Biochemist: What surface does this 64-residue minibinder cover on its target, a bacterial integrase SAM-like N-terminal domain-containing protein?

The target sequence is: MNNLTDREINEAKKRTKYIYPDNISHEHNDCIKIAYEWLDAQKKNKSQTTKRFMLKHYIQEWSGKYISTSDVEVAATLHPEINGQYPFYNISSRLTEPSVSRLENIGEPEHSNTNRNKHKSEIYKLHE

The starting binder is: MEKITIEQLRRLEKLDDQLYSYDGKTGEELYEAYQQGRLEAKSEEAFETVKEFAELEEEIEEEQ

Predicted complex (target, then binder):
Amino acid sequence: MNNLTDREINEAKKRTKYIYPDNISHEHNDCIKIAYEWLDAQKKNKSQTTKRFMLKHYIQEWSGKYISTSDVEVAATLHPEINGQYPFYNISSRLTEPSVSRLENIGEPEHSNTNRNKHKSEIYKLHE
Amino acid sequence: MEKITIEQLRRLEKLDDQLYSYDGKTGEELYEAYQQGRLEAKSEEAFETVKEFAELEEEIEEEQ
């Protein structure tokens, strides 16, 4: 699935079990597409993590865009291999750094043009 | 599975966002430094926020 449509995304928002249902925040569907690409790069495990894995800062640093918890939740709902509920997903703690080429179809990545000294490749054990 | 309430998760997320806004470090990074005695406080406000985060983490751990 290389191209998420707005229709698929908006449908997924309706079935997403948000952890904070009184504080849902979506700025743009592109934020969800970015979260989806980051999640898709990760290795998937059989079972959810047993310790919380607070993902949104990793995604924000990699992409250079603001990503909400709600955006990650919809992206996880869309992904066929991801199970669980934020922040307990079946994603390997041995993180894979996604290729920046994943961002080419979503919009201009800001991490290359911002003061993004916070992106740290060393948090990733694997690289695409 | 770690036992954590939605209220605790919400509070952790807010404190984590505040800490990230100060200097781009996650609450977990700062908590680890705090526990190891190597926290370099950038301001009194940042230090107090790390303390709140640490107290909440300790509360969660006690409930396991």

Structural biologist: It covers a patch of loops and adjoining helix, rich in aromatic and charged side chains, mainly using its N-terminal loop and first helix. All structures and binding effects here are computed estimates, untested by experiment.

Biochemist: Let's compare each variant with the best design so far, the reference. Binder Glu57, in helix 3, forms a salt bridge with target Arg52. Is E57D likely to harm binding?

Structural biologist: Yes, it is predicted to. The variant has no reliable pose, but aspartate keeps the charge, so its shorter reach may be the problem.

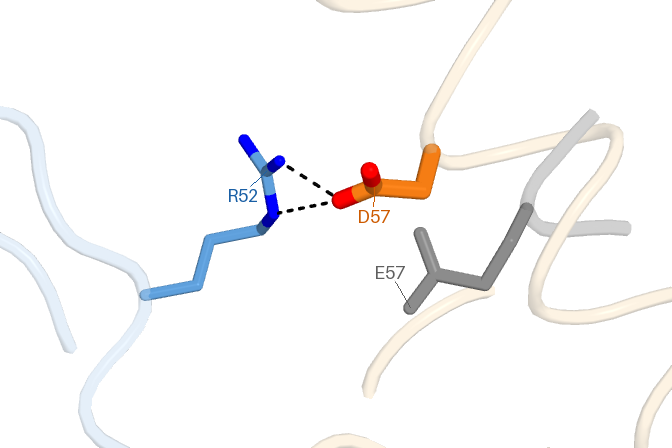
E57D beside target Arg52, with the old side chain gray, the new one orange and target residues blue. These views use one predicted model apiece and draw its polar contacts as dashes; some don't hold up in repeat predictions, and the text doesn't count them.

Biochemist: Ile4, in the binder's N-terminal loop, rests against target Phe88. Does I4M weaken binding?

Structural biologist: Yes, according to the prediction. Methionine's contacts are uncertain, but its flexible chain may fit the ring less snugly than branched isoleucine.

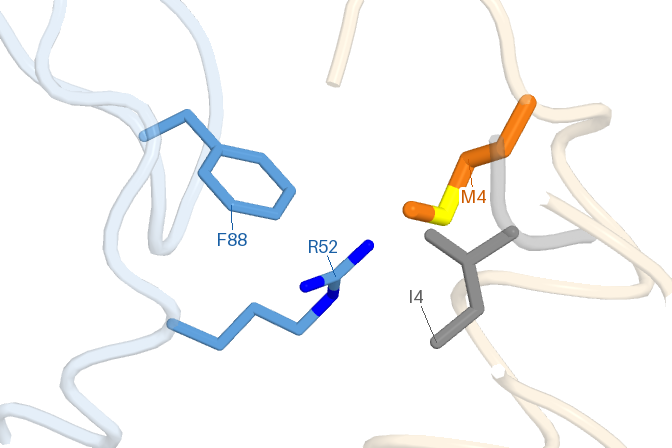
I4M with target Arg52 and Phe88.

Biochemist: Tell me whether I4T, at that same Phe88 contact, gains or loses affinity.

Structural biologist: It loses a great deal of predicted affinity, and its placement is unclear. Threonine is branched too, but smaller and polar, so it probably covers the ring poorly.

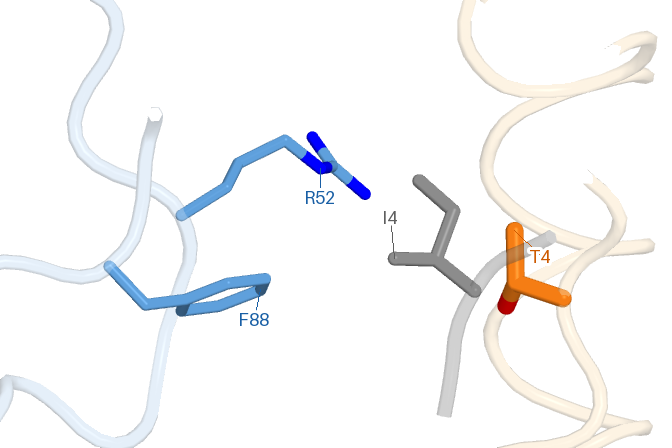
I4T overlaid on the reference pose, with target Arg52 and Phe88.

Biochemist: Gly24, in a binder loop, grazes target Glu61 and Lys118. True or false: G24A binds less tightly than the reference.

Structural biologist: True, as modeled. No dependable arrangement emerges, though the loop may need a backbone bend that glycine adopts more easily.

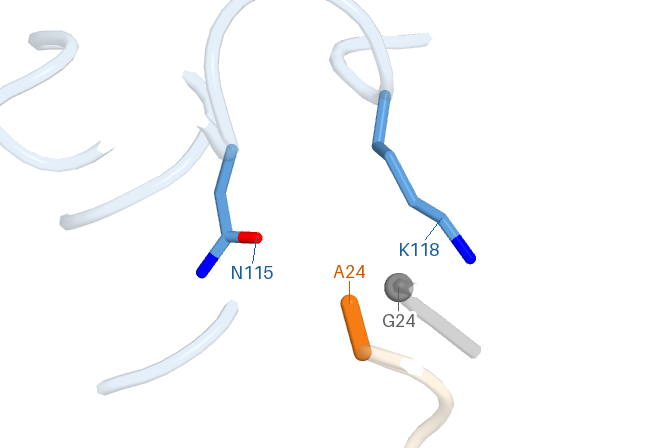
G24A near target Asn115 and Lys118.

Biochemist: Asp16, in the binder's first helix, hydrogen-bonds to target His57. After D16S, how well does it bind?

Structural biologist: Less well than before, the prediction suggests. Serine is shorter and uncharged, but without trustworthy contacts the cause stays open.

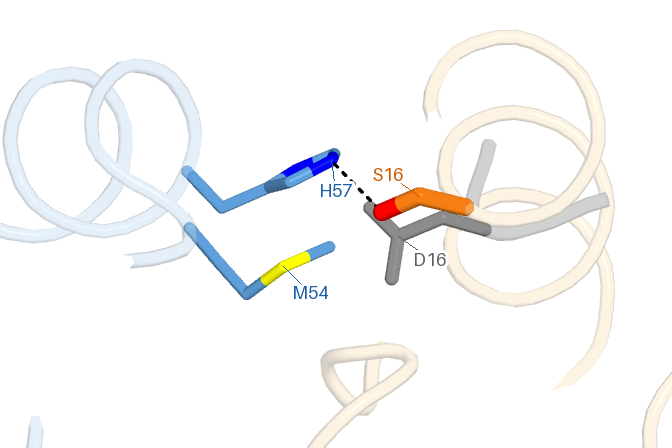
D16S with target Met54 and His57.

Biochemist: Binder Glu28, in helix 2, has no consistent target contact. With E28S, would the complex be more or less stable?

Structural biologist: Less stable, as computed, with an uncertain pose. Contacts don't explain it; serine may simply support the helix less well.

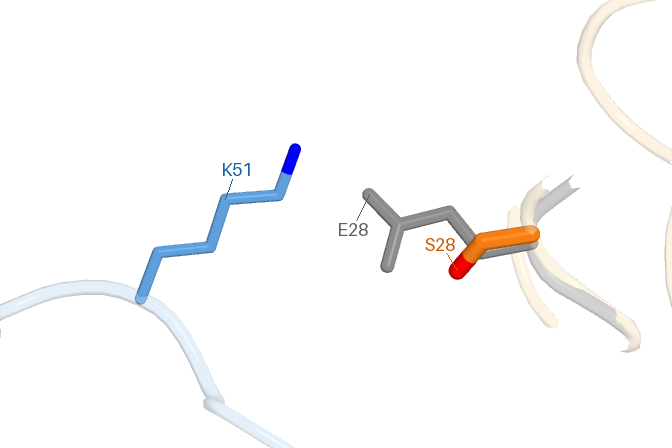
E28S superimposed on the reference pose, near target Lys51.

Biochemist: Back to binder Asp16 and its bond to target His57. Is D16Y likely to be harmful?

Structural biologist: Yes, the predicted loss is large. The variant cannot be placed with confidence, but a bulky ring could crowd the target around His57.

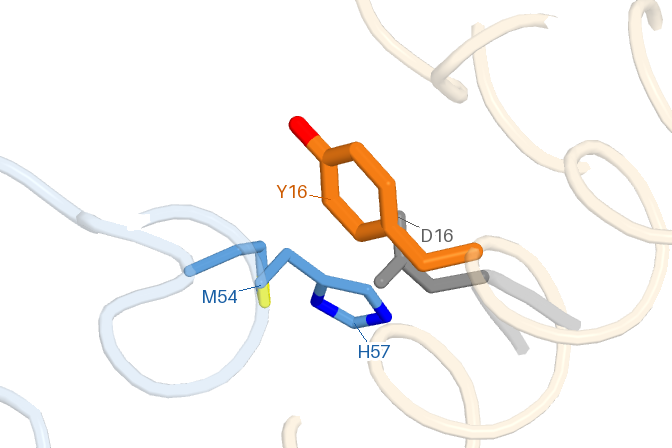
D16Y with target Met54 and His57.

Biochemist: Binder Ile6, in helix 1, only brushes target Ile19 and Tyr20. Does I6L weaken binding?

Structural biologist: It is expected to, yes. The new contacts are unresolved, but leucine has the same size, so moving the branch away from the backbone may spoil the fit.

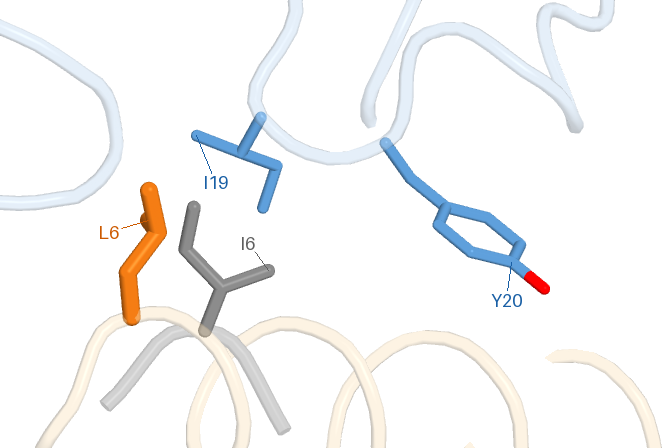
I6L beside target Ile19 and Tyr20.

Biochemist: Does I4L, where the binder's isoleucine meets target Phe88, gain or lose affinity?

Structural biologist: It loses predicted affinity and has no well-defined pose. Since even an isomer falls short, shape probably matters here alongside hydrophobicity.

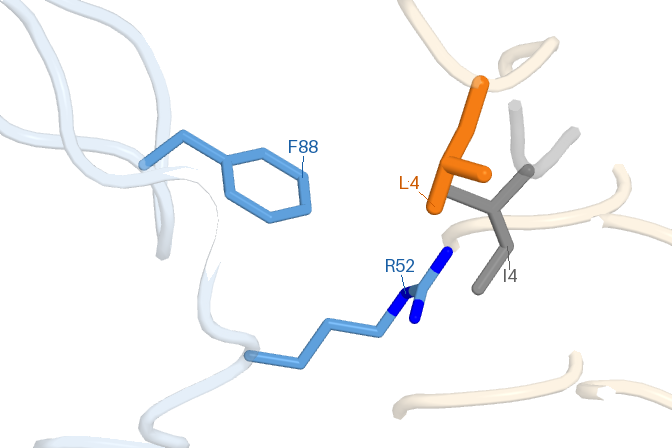
I4L with target Arg52 and Phe88.

Biochemist: Met1, at the binder's tip, also leans on target Phe88. True or false: M1N binds less tightly than the reference.

Structural biologist: True, by the computed estimate. Where asparagine settles is unclear, but a short polar amide is plausibly a poorer partner for that ring.

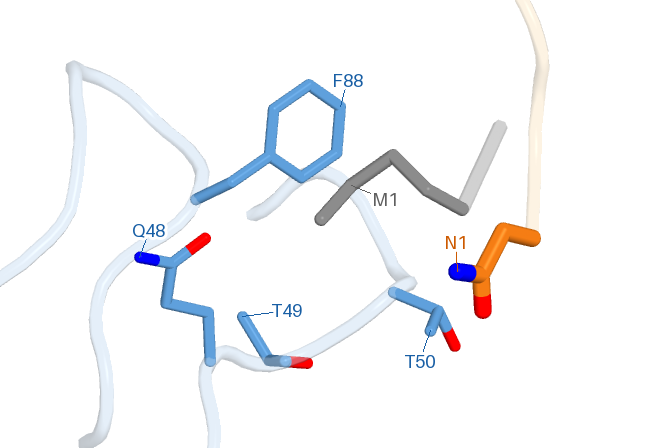
M1N among target Gln48, Thr49, Thr50 and Phe88.

Biochemist: Binder Leu9, in helix 1, lies against target Pro87, and its backbone hydrogen-bonds to target Tyr20. How is binding after L9Y?

Structural biologist: Predicted to be weaker than before. The geometry is uncertain, though tyrosine may be too large or polar for leucine's space.

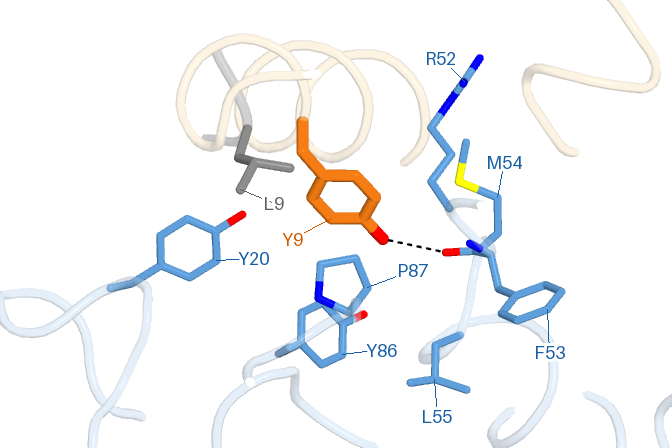
L9Y with target residues including Tyr20, Met54, Tyr86 and Pro87.

Biochemist: Binder Asp23, ending helix 1, makes a backbone hydrogen bond to target Lys118. Would D23L make the complex more or less stable?

Structural biologist: More stable in the prediction, so this becomes the reference. Leu23 has no lasting target contact. Elsewhere, binder Glu2 gains packing against target Lys51, while binder Leu9 loses its bond to Tyr20. The benefit may be indirect, since leucine favors helices more than aspartate does.

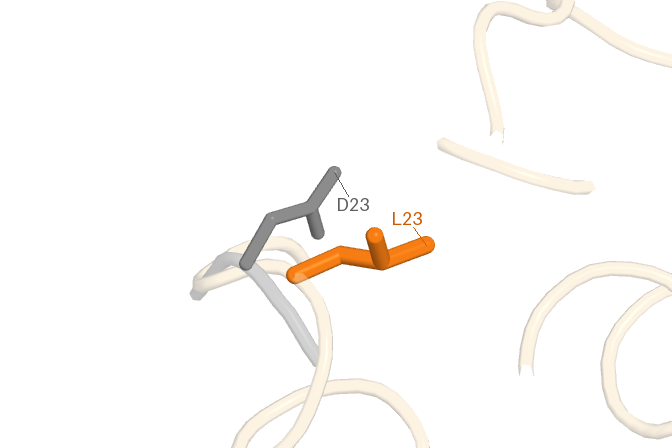
D23L, with no target residue close enough to draw.

Biochemist: Binder Phe53, in helix 3, makes no regular contact with the target. Is F53Y likely to hurt binding?

Structural biologist: No, it is predicted to help, and it joins D23L in the reference. Tyr53 also stays off the interface, but binder Glu13 gains a hydrogen bond to target Tyr86. Perhaps the added hydroxyl subtly shifts the helices.

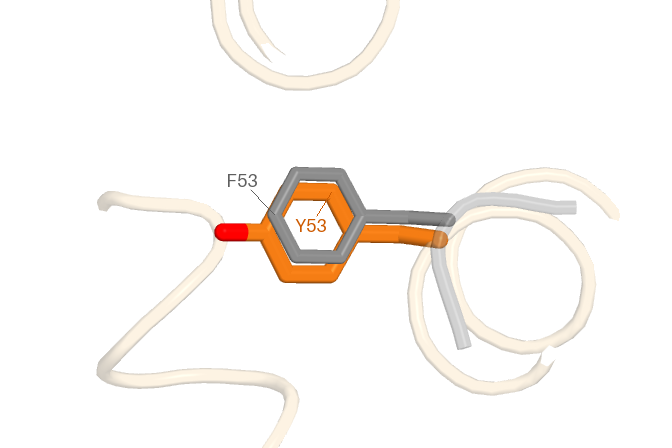
F53Y, with no target residue within drawing range.

Biochemist: Binder Gly27, in helix 2, also lacks a steady partner on the target. Does G27V weaken binding?

Structural biologist: Yes, sharply in the model, which finds no convincing pose. No lost contact accounts for that; branched valine may strain the turn into the helix.

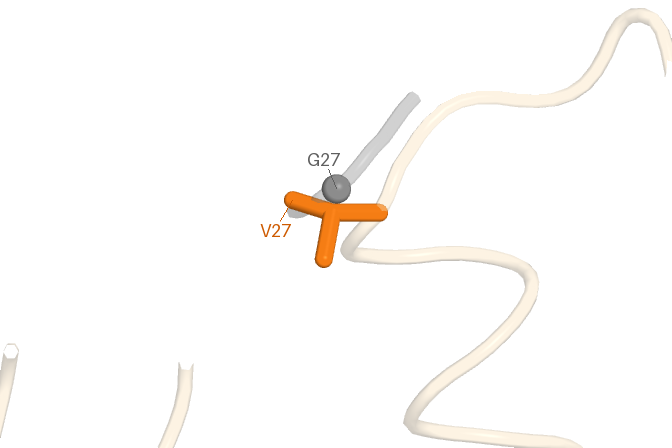
G27V laid over the reference pose, with no target residue near enough to show.

Biochemist: In the current reference, binder Ile6 sits against target Tyr20. Tell me whether I6V gains or loses affinity.

Structural biologist: It gains predicted affinity, and the replacement is kept. Val6 nestles against both Ile19 and Tyr20 of the target. Given leucine's result, the site seems to prefer a compact side chain branched near the backbone.

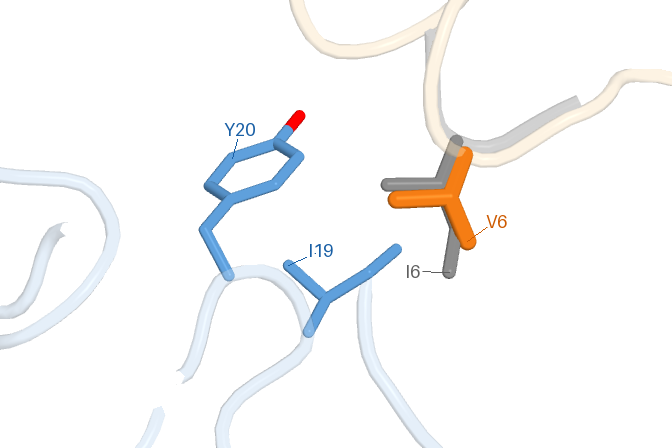
I6V beside target Ile19 and Tyr20.

Biochemist: Binder Asp16 still hydrogen-bonds to target His57. True or false: D16G binds less tightly than the reference.

Structural biologist: False; it is predicted to bind more tightly and becomes the reference. Gly16 only skims His57, but binder Glu13 gains a backbone hydrogen bond to that histidine and packs against target Lys56 instead of Met54. Binder Leu9 trades target Tyr20, including a backbone bond that is back in the preceding reference, for packing against target Tyr86. Removing the side chain may let the helix settle in a way serine and tyrosine do not, although those variants come from an earlier reference.

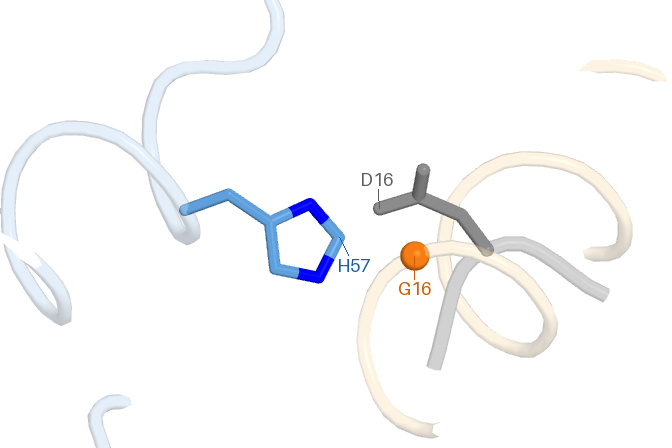
D16G next to target His57.

Biochemist: Binder Glu29, in helix 2, now hydrogen-bonds to target Ser121 and lies near the like-charged target Glu61. After E29Q, how well does it bind?

Structural biologist: About as well as before, by prediction, so the reference keeps glutamate. Gln29 rests on target Ile123, binder Glu13 regains target Met54, and binder Leu12 loses its packing against target Arg52. Relief from repulsion may be offset by the lost contacts.

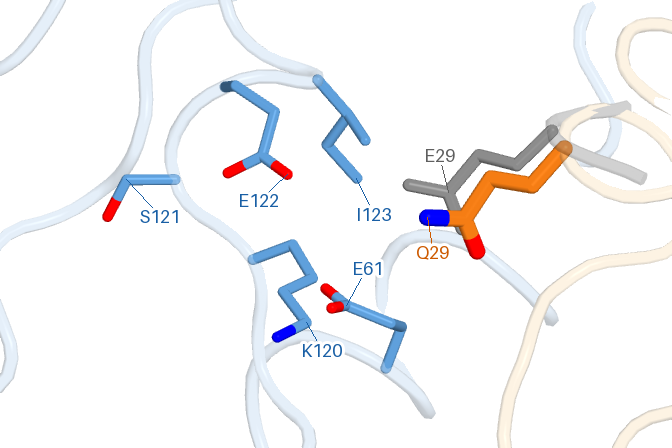
E29Q with target Glu61, Lys120, Ser121, Glu122 and Ile123.

Biochemist: Which design comes out best overall?

Structural biologist: The one carrying I6V+D16G+D23L+F53Y, predicted to bind far better than the start: MEKITVEQLRRLEKLGDQLYSYLGKTGEELYEAYQQGRLEAKSEEAFETVKEYAELEEEIEEEQ

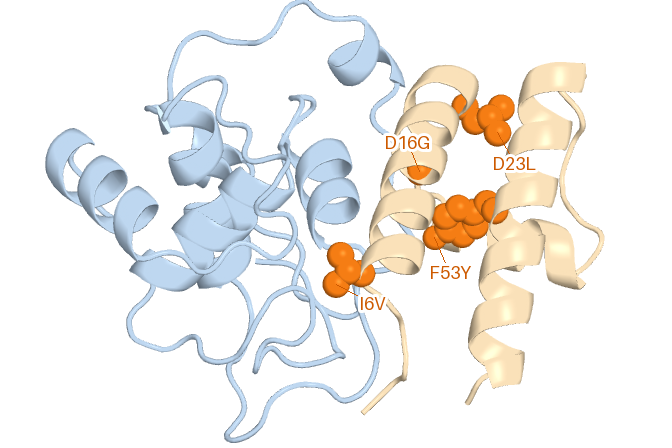
The final complex, with the target pale blue, the binder pale orange and side chains that differ from the start as orange spheres.

Biochemist: So what does this target want from a binder?

Structural biologist: The predictions favor closely fitted hydrophobic side chains: Met1 and Ile4 on target Phe88, Val6 on target Ile19 and Tyr20, and Leu9 on target Met54, Tyr86 and Pro87.

Polar contacts surround them. Binder Glu2 and Glu57 pair with target Arg52, binder Arg10 with target Asp22, and binder Asp17 with target Lys56. Binder Glu13 hydrogen-bonds to target Tyr20, Thr69 and Tyr86, and binder Glu28 now bonds to target Tyr58. Of these, only positions 28 and 57 have variants, and both favor glutamate.

Elsewhere in the binder, the predictions favor glycine at 16, 24 and 27, with Leu23 and Tyr53 off the interface. They argue against polar replacements beside target Phe88, leucine at 4 or 6, methionine at 4, a shorter acid at 57, serine at 16 or 28, and bulky rings at 9 or 16.